Side-chain replacements in a minibinder for a cupin protein

The target is a cupin type-2 domain-containing protein from Alphaproteobacteria, and the binder is an 86-residue helical miniprotein. Every structure and binding outcome here is a computed prediction, and none comes from an experiment.

Target sequence: MTPKPVSIADKLSLFAEPWSPKRVGRVDDHDVRLVRLQGEFHWHAHADADEMFLVVGGVLRMHFRERHEDVPQGSFIIVPKGTEHKPEALGGECQVVLFEKSEVVNTGDGVTTARTVADPEYI

Starting design: SMEEFARLLSEDWDIAGEALKDDANARGMVRYSLQIILSNAKHGADKGALKEYLDGLRDSFNKANASEEAKKEFDKIIEELKEMLN

Structure prediction before any mutation:
Amino acid sequence: MTPKPVSIADKLSLFAEPWSPKRVGRVDDHDVRLVRLQGEFHWHAHADADEMFLVVGGVLRMHFRERHEDVPQGSFIIVPKGTEHKPEALGGECQVVLFEKSEVVNTGDGVTTARTVADPEYI
Amino acid sequence: SMEEFARLLSEDWDIAGEALKDDANARGMVRYSLQIILSNAKHGADKGALKEYLDGLRDSFNKANASEEAKKEFDKIIEELKEMLN
Repeated sequence: MTPKPVSIADKLSLFAEPWSPKRVGRVDDHDVRLVRLQGEFHWHAHADADEMFLVVGGVLRMHFRERHEDVPQGSFIIVPKGTEHKPEALGGECQVVLFEKSEVVNTGDGVTTARTVADPEYI
Repeated sequence: SMEEFARLLSEDWDIAGEALKDDANARGMVRYSLQIILSNAKHGADKGALKEYLDGLRDSFNKANASEEAKKEFDKIIEELKEMLN
């Protein structure tokens, strides 16, 4: 496979749905995902994966239980596994590149169930 | 079993996907939350934390403009999921 650059702007033009991460690349066992965020999400943590949020448009406010960090375009924040957080898109929408471990889907009878809430599609 | 847990999450998505078809933001938040809960469950997350995330998911759906019938069905499945974690 010949390496080719990936245009974030071109990939963003392929979808408008918020909170729907799309896979746009992979580095070793990590996905490069692209997502549109709108409004404020819920408190959660990932038990198994660190997660990088690289902001490519708008401003991301990352809430932690006792503080927040504003992440402007051109900056990133890494949320370690087990850290409770709540992302918020300031001023409408922000566009984010996520970098995090790929999910490994068991090939047994769980495939049908995983289809309904499966990992992000490639675009 | 993990298969049954995932099946119930998928039933919640079936409810939410239809009920929120005209509210892409709420629908996307519910879908993403279900994915996070399933991933955490697969990786052995604390059962108390999973219950909190299920409560957060329920709260997000209940704040959306869905019918009371859909909210009631969604709530029932959330309680079944929480019971499985006991």

Residues belong to the binder unless marked as the target's. The starting design presents mainly helix 2 to the target's loops. M29, Y32 and I36 lie along a ring-rich surface formed by target W19, P21, F41, H44 and H46. At one end, N25 hydrogen-bonds to target W19 and R27 pairs with target E17. At the other, S39, N40 and H43 hydrogen-bond to target E103, the backbone of target A45 and A47, and target D48, respectively. Y53 reaches from helix 3 to target H44 and A45. Each mutant is built from, and compared with, the best design so far, called the working design.

1. In the model, R31Q with Q35R leaves the binder about as sticky toward the target as before. On helix 2, R31 only grazes target S20, and glutamine finds no lasting partner. Q35 rests on target V117, while the longer arginine also reaches target A118 and hydrogen-bonds to the V117 backbone. The extra contacts bring no clear gain, and the starting design stays.

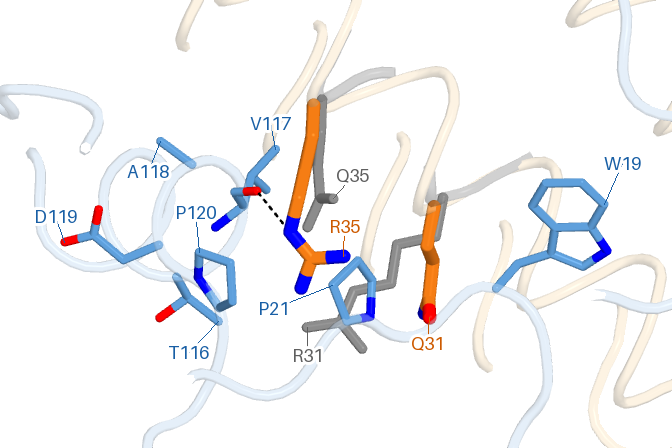
Q35R and R31Q near target V117 and A118, with old side chains gray, new ones orange and target residues blue. The close-ups each come from a single predicted structure, whose polar contacts are dashed; a bond that most other predictions lack is treated as absent in the text.

2. The M29S and Y32W mutant is predicted to bind worse. Serine still touches target W19 and F41 but loses methionine's contact with target E40. Tryptophan keeps tyrosine's partners and adds target V35 and L98. Serine may cover this greasy patch poorly, or tryptophan may crowd it, and the pair is dropped.

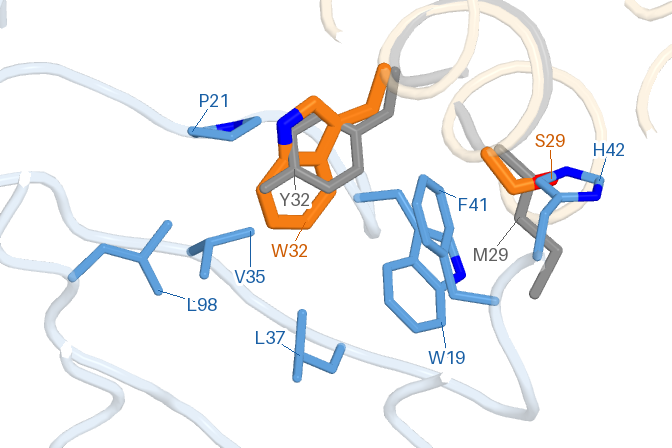
Y32W and M29S among target W19, P21, F41 and L98.

3. The R7Q and S10D mutant should, by prediction, bind as well as the working design. On helix 1, glutamine gives up R7's faint touch on target T113. Aspartate hydrogen-bonds to the backbone of target T116 and V117, where serine had no steady partner. Stripping water from a carboxylate may cancel that benefit, and neither replacement is kept.

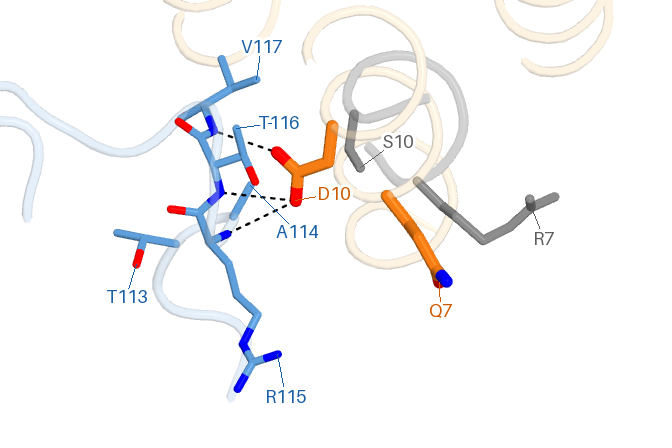
S10D and R7Q beside target T113, T116 and V117.

4. Q35H with A45P renders the modelled binder far less sticky. Histidine leaves target V117 and hydrogen-bonds to target E103 instead. Proline, in the loop after helix 2, loses alanine's slight contact with target A47. Its rigid ring could distort the loop, though the histidine could equally be responsible. Both are discarded.

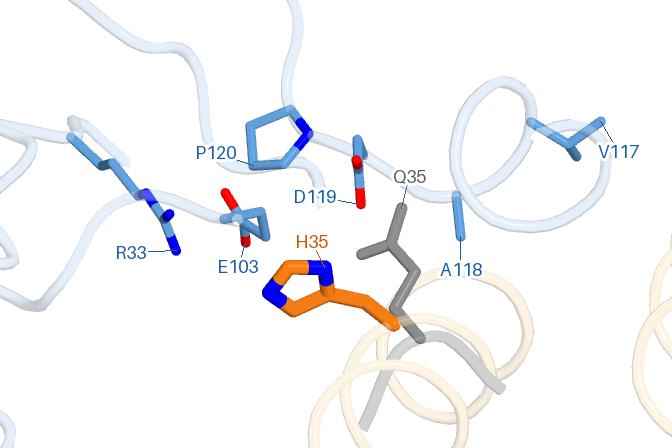
Q35H with target E103 and V117.

5. The M29Y and N40D mutant is predicted to bind far worse, and the model cannot place it reliably. Its new contacts are therefore unknown. M29 normally fits against target W19, E40 and F41, where a stiff ring may be awkward. N40 bonds to the backbone of target A45 and A47, and aspartate lacks its ability to donate hydrogen bonds. The working design is unchanged.

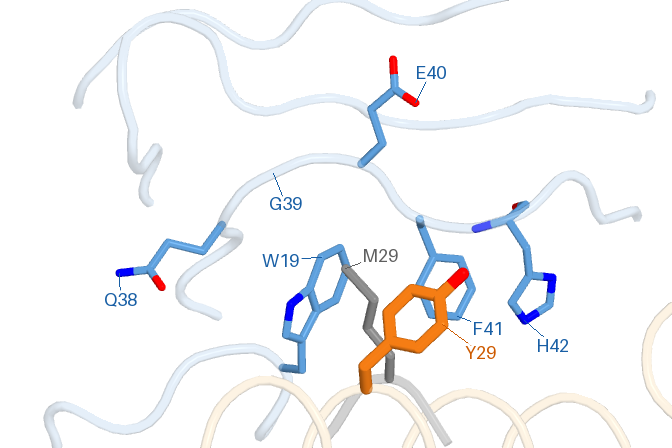
M29Y near target W19, E40 and F41.

6. The N25L and S60A mutant is expected to bind as tightly as the working design. Leucine keeps N25's packing on target P18 and Q38 but cannot hydrogen-bond to target W19 or the Q38 backbone. Nonpolar contact may make up the difference. On helix 3, alanine loses only serine's marginal contact with target H42. The pair is set aside.

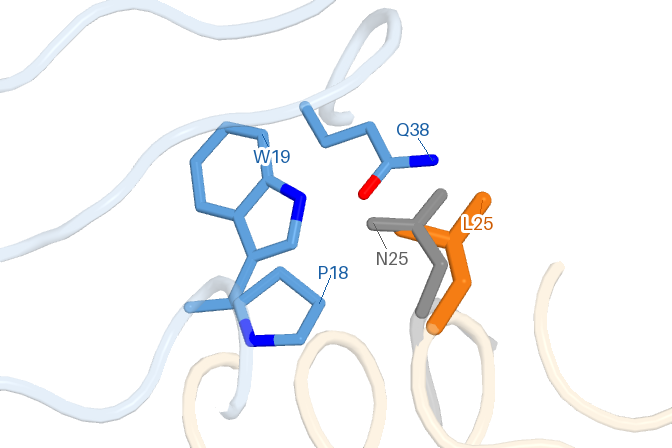
N25L against target P18, W19 and Q38.

7. In the model, A24S with G56D makes the binder stickier. Serine on helix 2 brushes target P18, as alanine did. Aspartate on helix 3 remains lightly against target H42 and now skims target W43. Elsewhere, N25, M29 and Q35 each lose a contact, so the contacts do not explain the gain. Replacing flexible glycine might steady the helix. This mutant becomes the working design.

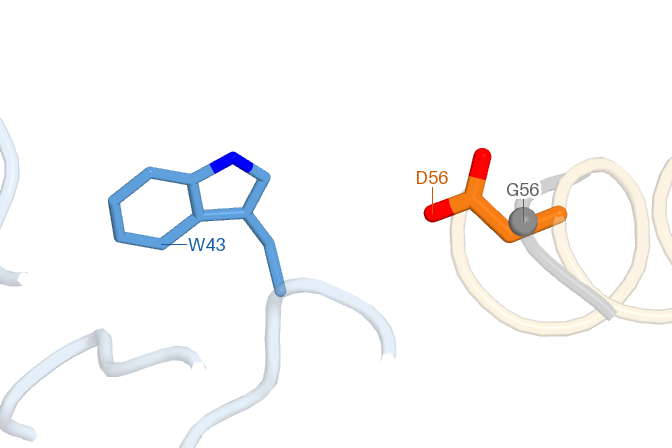
G56D beside target W43.

8. The S24A and R31K mutant is predicted to bind about as well. Position 24 grazes target P18 either way. Lysine leaves arginine's position near the like-charged target K22 and just reaches target T116. Since restoring alanine costs nothing evident, D56 probably matters more than S24, unless K31 masks a loss. The working design retains S24 and R31.

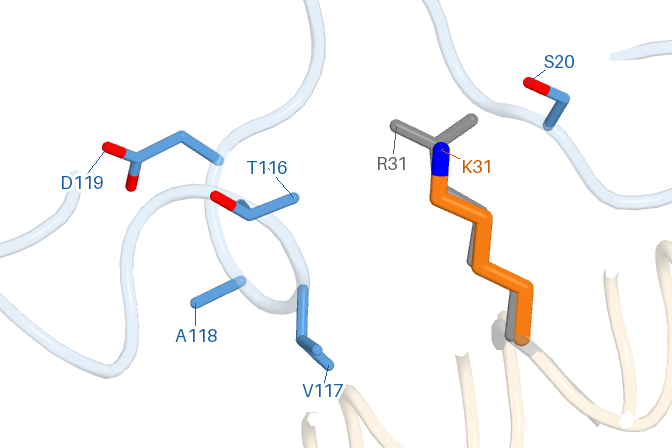
R31K near target S20 and T116.

9. The N25L and Q35R mutant should, by prediction, bind more tightly than the working design. Leucine holds on to target P18 and Q38 without the hydrogen bond to target W19. Q35 now sits on target A118 and bonds to its backbone, whereas arginine bonds to the target V117 backbone and lies against target P120. S10 and L38 gain packing on target T113 and A118, and two like-charge encounters disappear. Each replacement appeared earlier in a neutral mutant, so the gain may depend on their pairing or on the changed background. Both are carried forward.

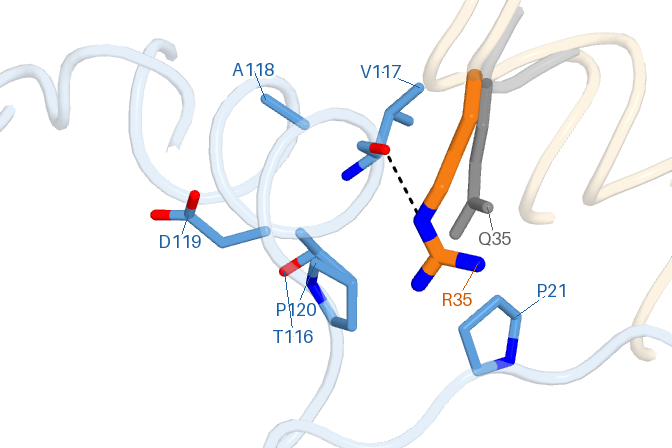
Q35R alongside target V117, A118 and P120.

10. A6I with M29Y renders the modelled binder far less sticky. Isoleucine loses A6's light touch on target A114, and its helix 1 neighbors S10 and W13 come away from target T113 and T116. Tyrosine keeps methionine's contacts with target W19 and F41 and adds target H42, including a backbone hydrogen bond. Despite those additions, both mutants carrying Y29 fare badly, which casts suspicion on it without isolating it. The pair is rejected.

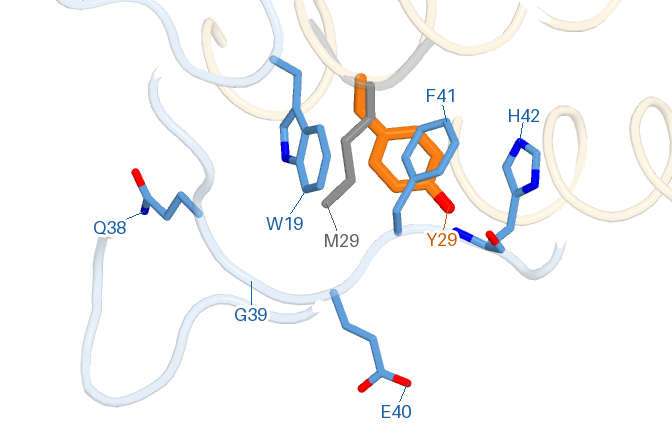
M29Y among target W19, F41 and H42.

11. The S24K and R27L mutant is predicted to bind far worse. Serine skims target E17 and P18, and lysine only P18. Leucine cannot maintain R27's salt bridge to target E17 and finds no other partner. Farther along helix 2, R35 and L38 lose contacts with target V117, suggesting a disturbance beyond the replaced sites. Neither replacement is kept.

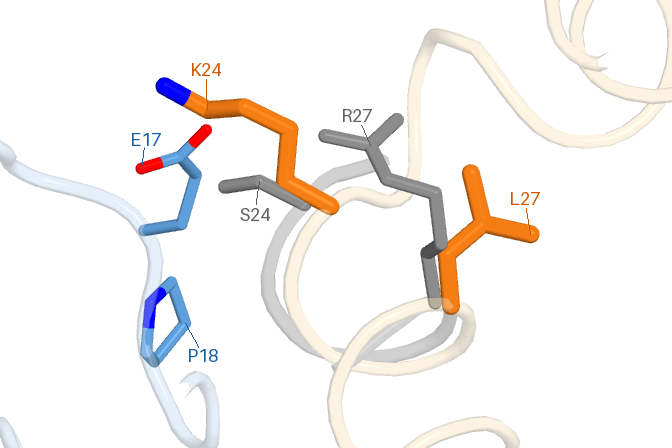
S24K and R27L near target E17 and P18.

12. The A6I and I36L mutant is expected to bind less tightly than the working design. Leucine keeps target F41 and H44 but misses target H46, which the differently branched isoleucine reaches. I6 again has no steady partner, and S10 and W13 lose the same contacts as in mutant 10. That repetition suggests bulk at position 6 shifts helix 1, though either replacement could cause the decline. The working design stands.

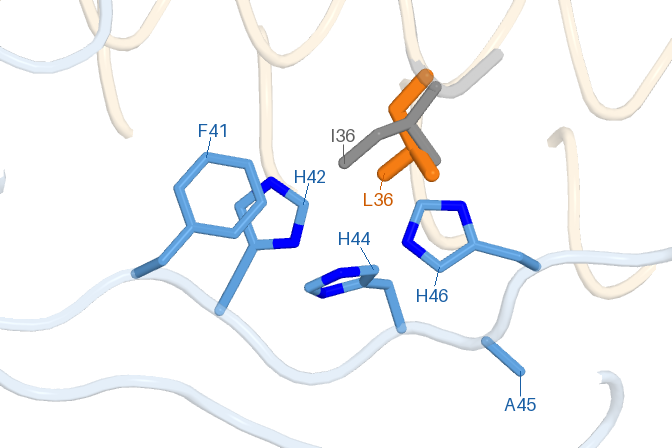
I36L against target F41, H44 and H46.

13. In the model, G28Y with S39H makes the binder far less sticky, and no trustworthy docked structure emerges. G28 lies close to target E17, P18 and W19, probably leaving little room for a ring. Histidine replaces the small hydroxyl that bonds to target E103. Crowding at either helix 2 site is plausible, and both replacements are discarded.

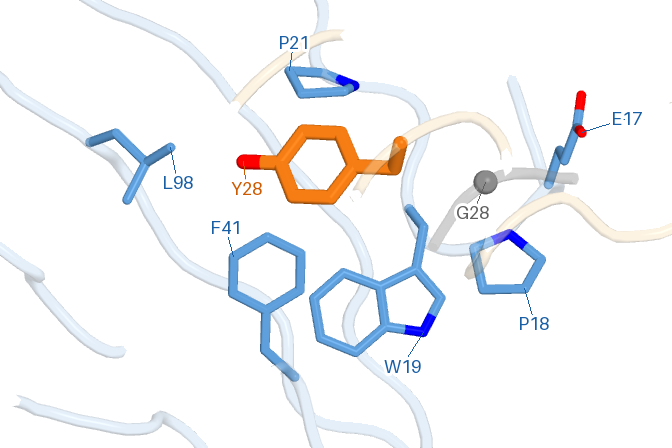
G28Y near target E17, P18 and W19.

14. The R27E and Y53F mutant is predicted to bind about as well. Glutamate gives up the salt bridge to target E17, so losing that bridge is unlikely to explain mutant 11 by itself. Phenylalanine loses tyrosine's hydrogen bond to the target A45 backbone but extends its packing from target H44 to F41 and H42, perhaps compensating. The working design keeps R27 and Y53.

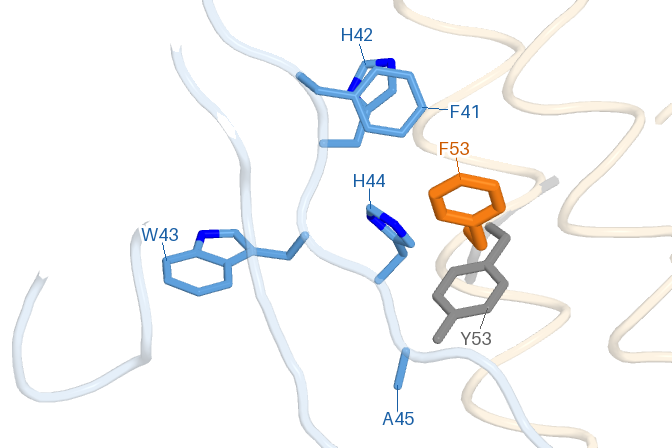
Y53F beside target F41, H42, H44 and A45.

15. The S24R and H43A mutant should, by prediction, match the working design in binding. Arginine only brushes target A16, E17 and P18, much as serine brushes the latter two. A long positive side chain is thus tolerated here, leaving mutant 11 without a simple explanation. Alanine still touches target D48 without histidine's hydrogen bond, which appears dispensable. Neither replacement is adopted.

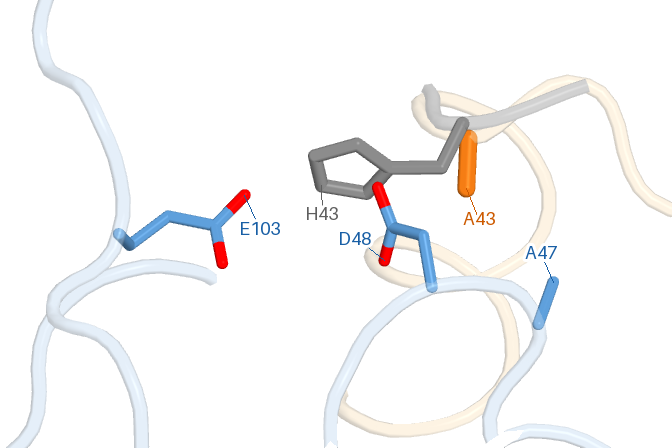
H43A near target A47, D48 and E103.

16. K42N with H43Y renders the modelled binder far less sticky, with no dependable placement on the target. Asparagine removes the charge behind K42's salt bridge to target E103, and tyrosine enlarges the residue facing target D48. Because alanine is tolerated at 43, the lost salt bridge or the added bulk is a likelier cause than the loss of histidine. The pair is dropped.

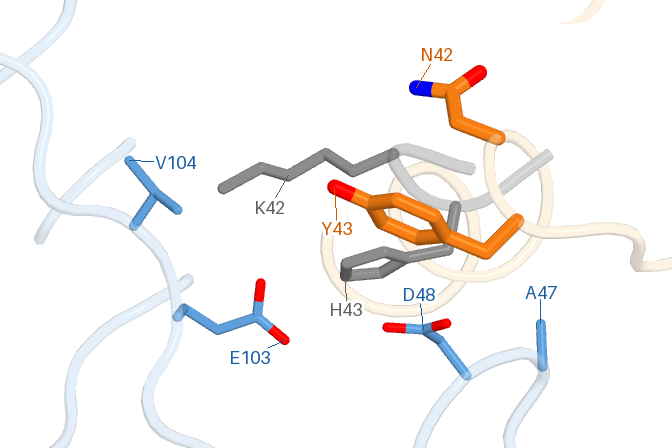
H43Y and K42N near target D48 and E103, with the mutant laid onto the working design's pose.

The best design overall is mutant 9, which carries A24S, N25L, Q35R and G56D. It is predicted to bind far better than the starting design, and its interface is modelled with confidence.

Final design: SMEEFARLLSEDWDIAGEALKDDSLARGMVRYSLRIILSNAKHGADKGALKEYLDDLRDSFNKANASEEAKKEFDKIIEELKEMLN

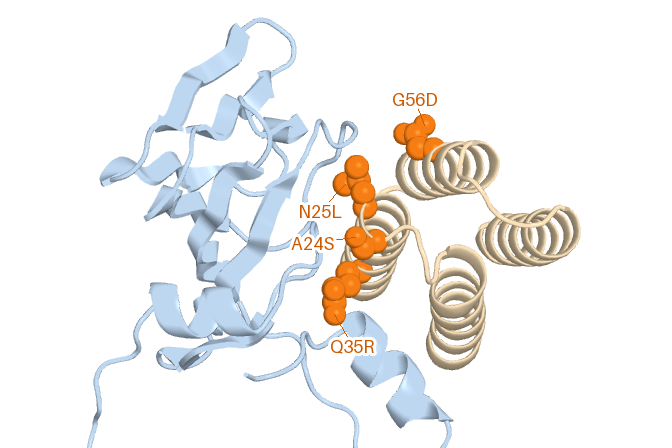
The whole final complex, with the target pale blue, the binder pale orange and the side chains that differ from the start as orange spheres.

For this target, the predictions favor a nonpolar helix 2 face over target W19, P21, F41, H44 and H46, with flexible methionine at 29, tyrosine at 32 and isoleucine at 36. They favor leucine at 25 against target P18 and Q38, together with arginine at 35 reaching the target V117 backbone and P120. Aspartate at 56 is probably helpful, for reasons the contacts leave open. W13 and L38 add packing on the target's helical stretch from T116 to A118.

At the polar end, the favored design keeps a small hydroxyl at 39 and a positive charge at 42 for target E103, with an amide at 40 for the target's backbone. Positions 27, 31, 43 and 53 accept some substitutions. The predictions argue for caution with rings at 28, 29, 39 and 43, isoleucine at 6, proline at 45, histidine at 35 and lysine at 24 paired with leucine at 27. Every replacement was made alongside another, so these preferences for individual positions remain inferences.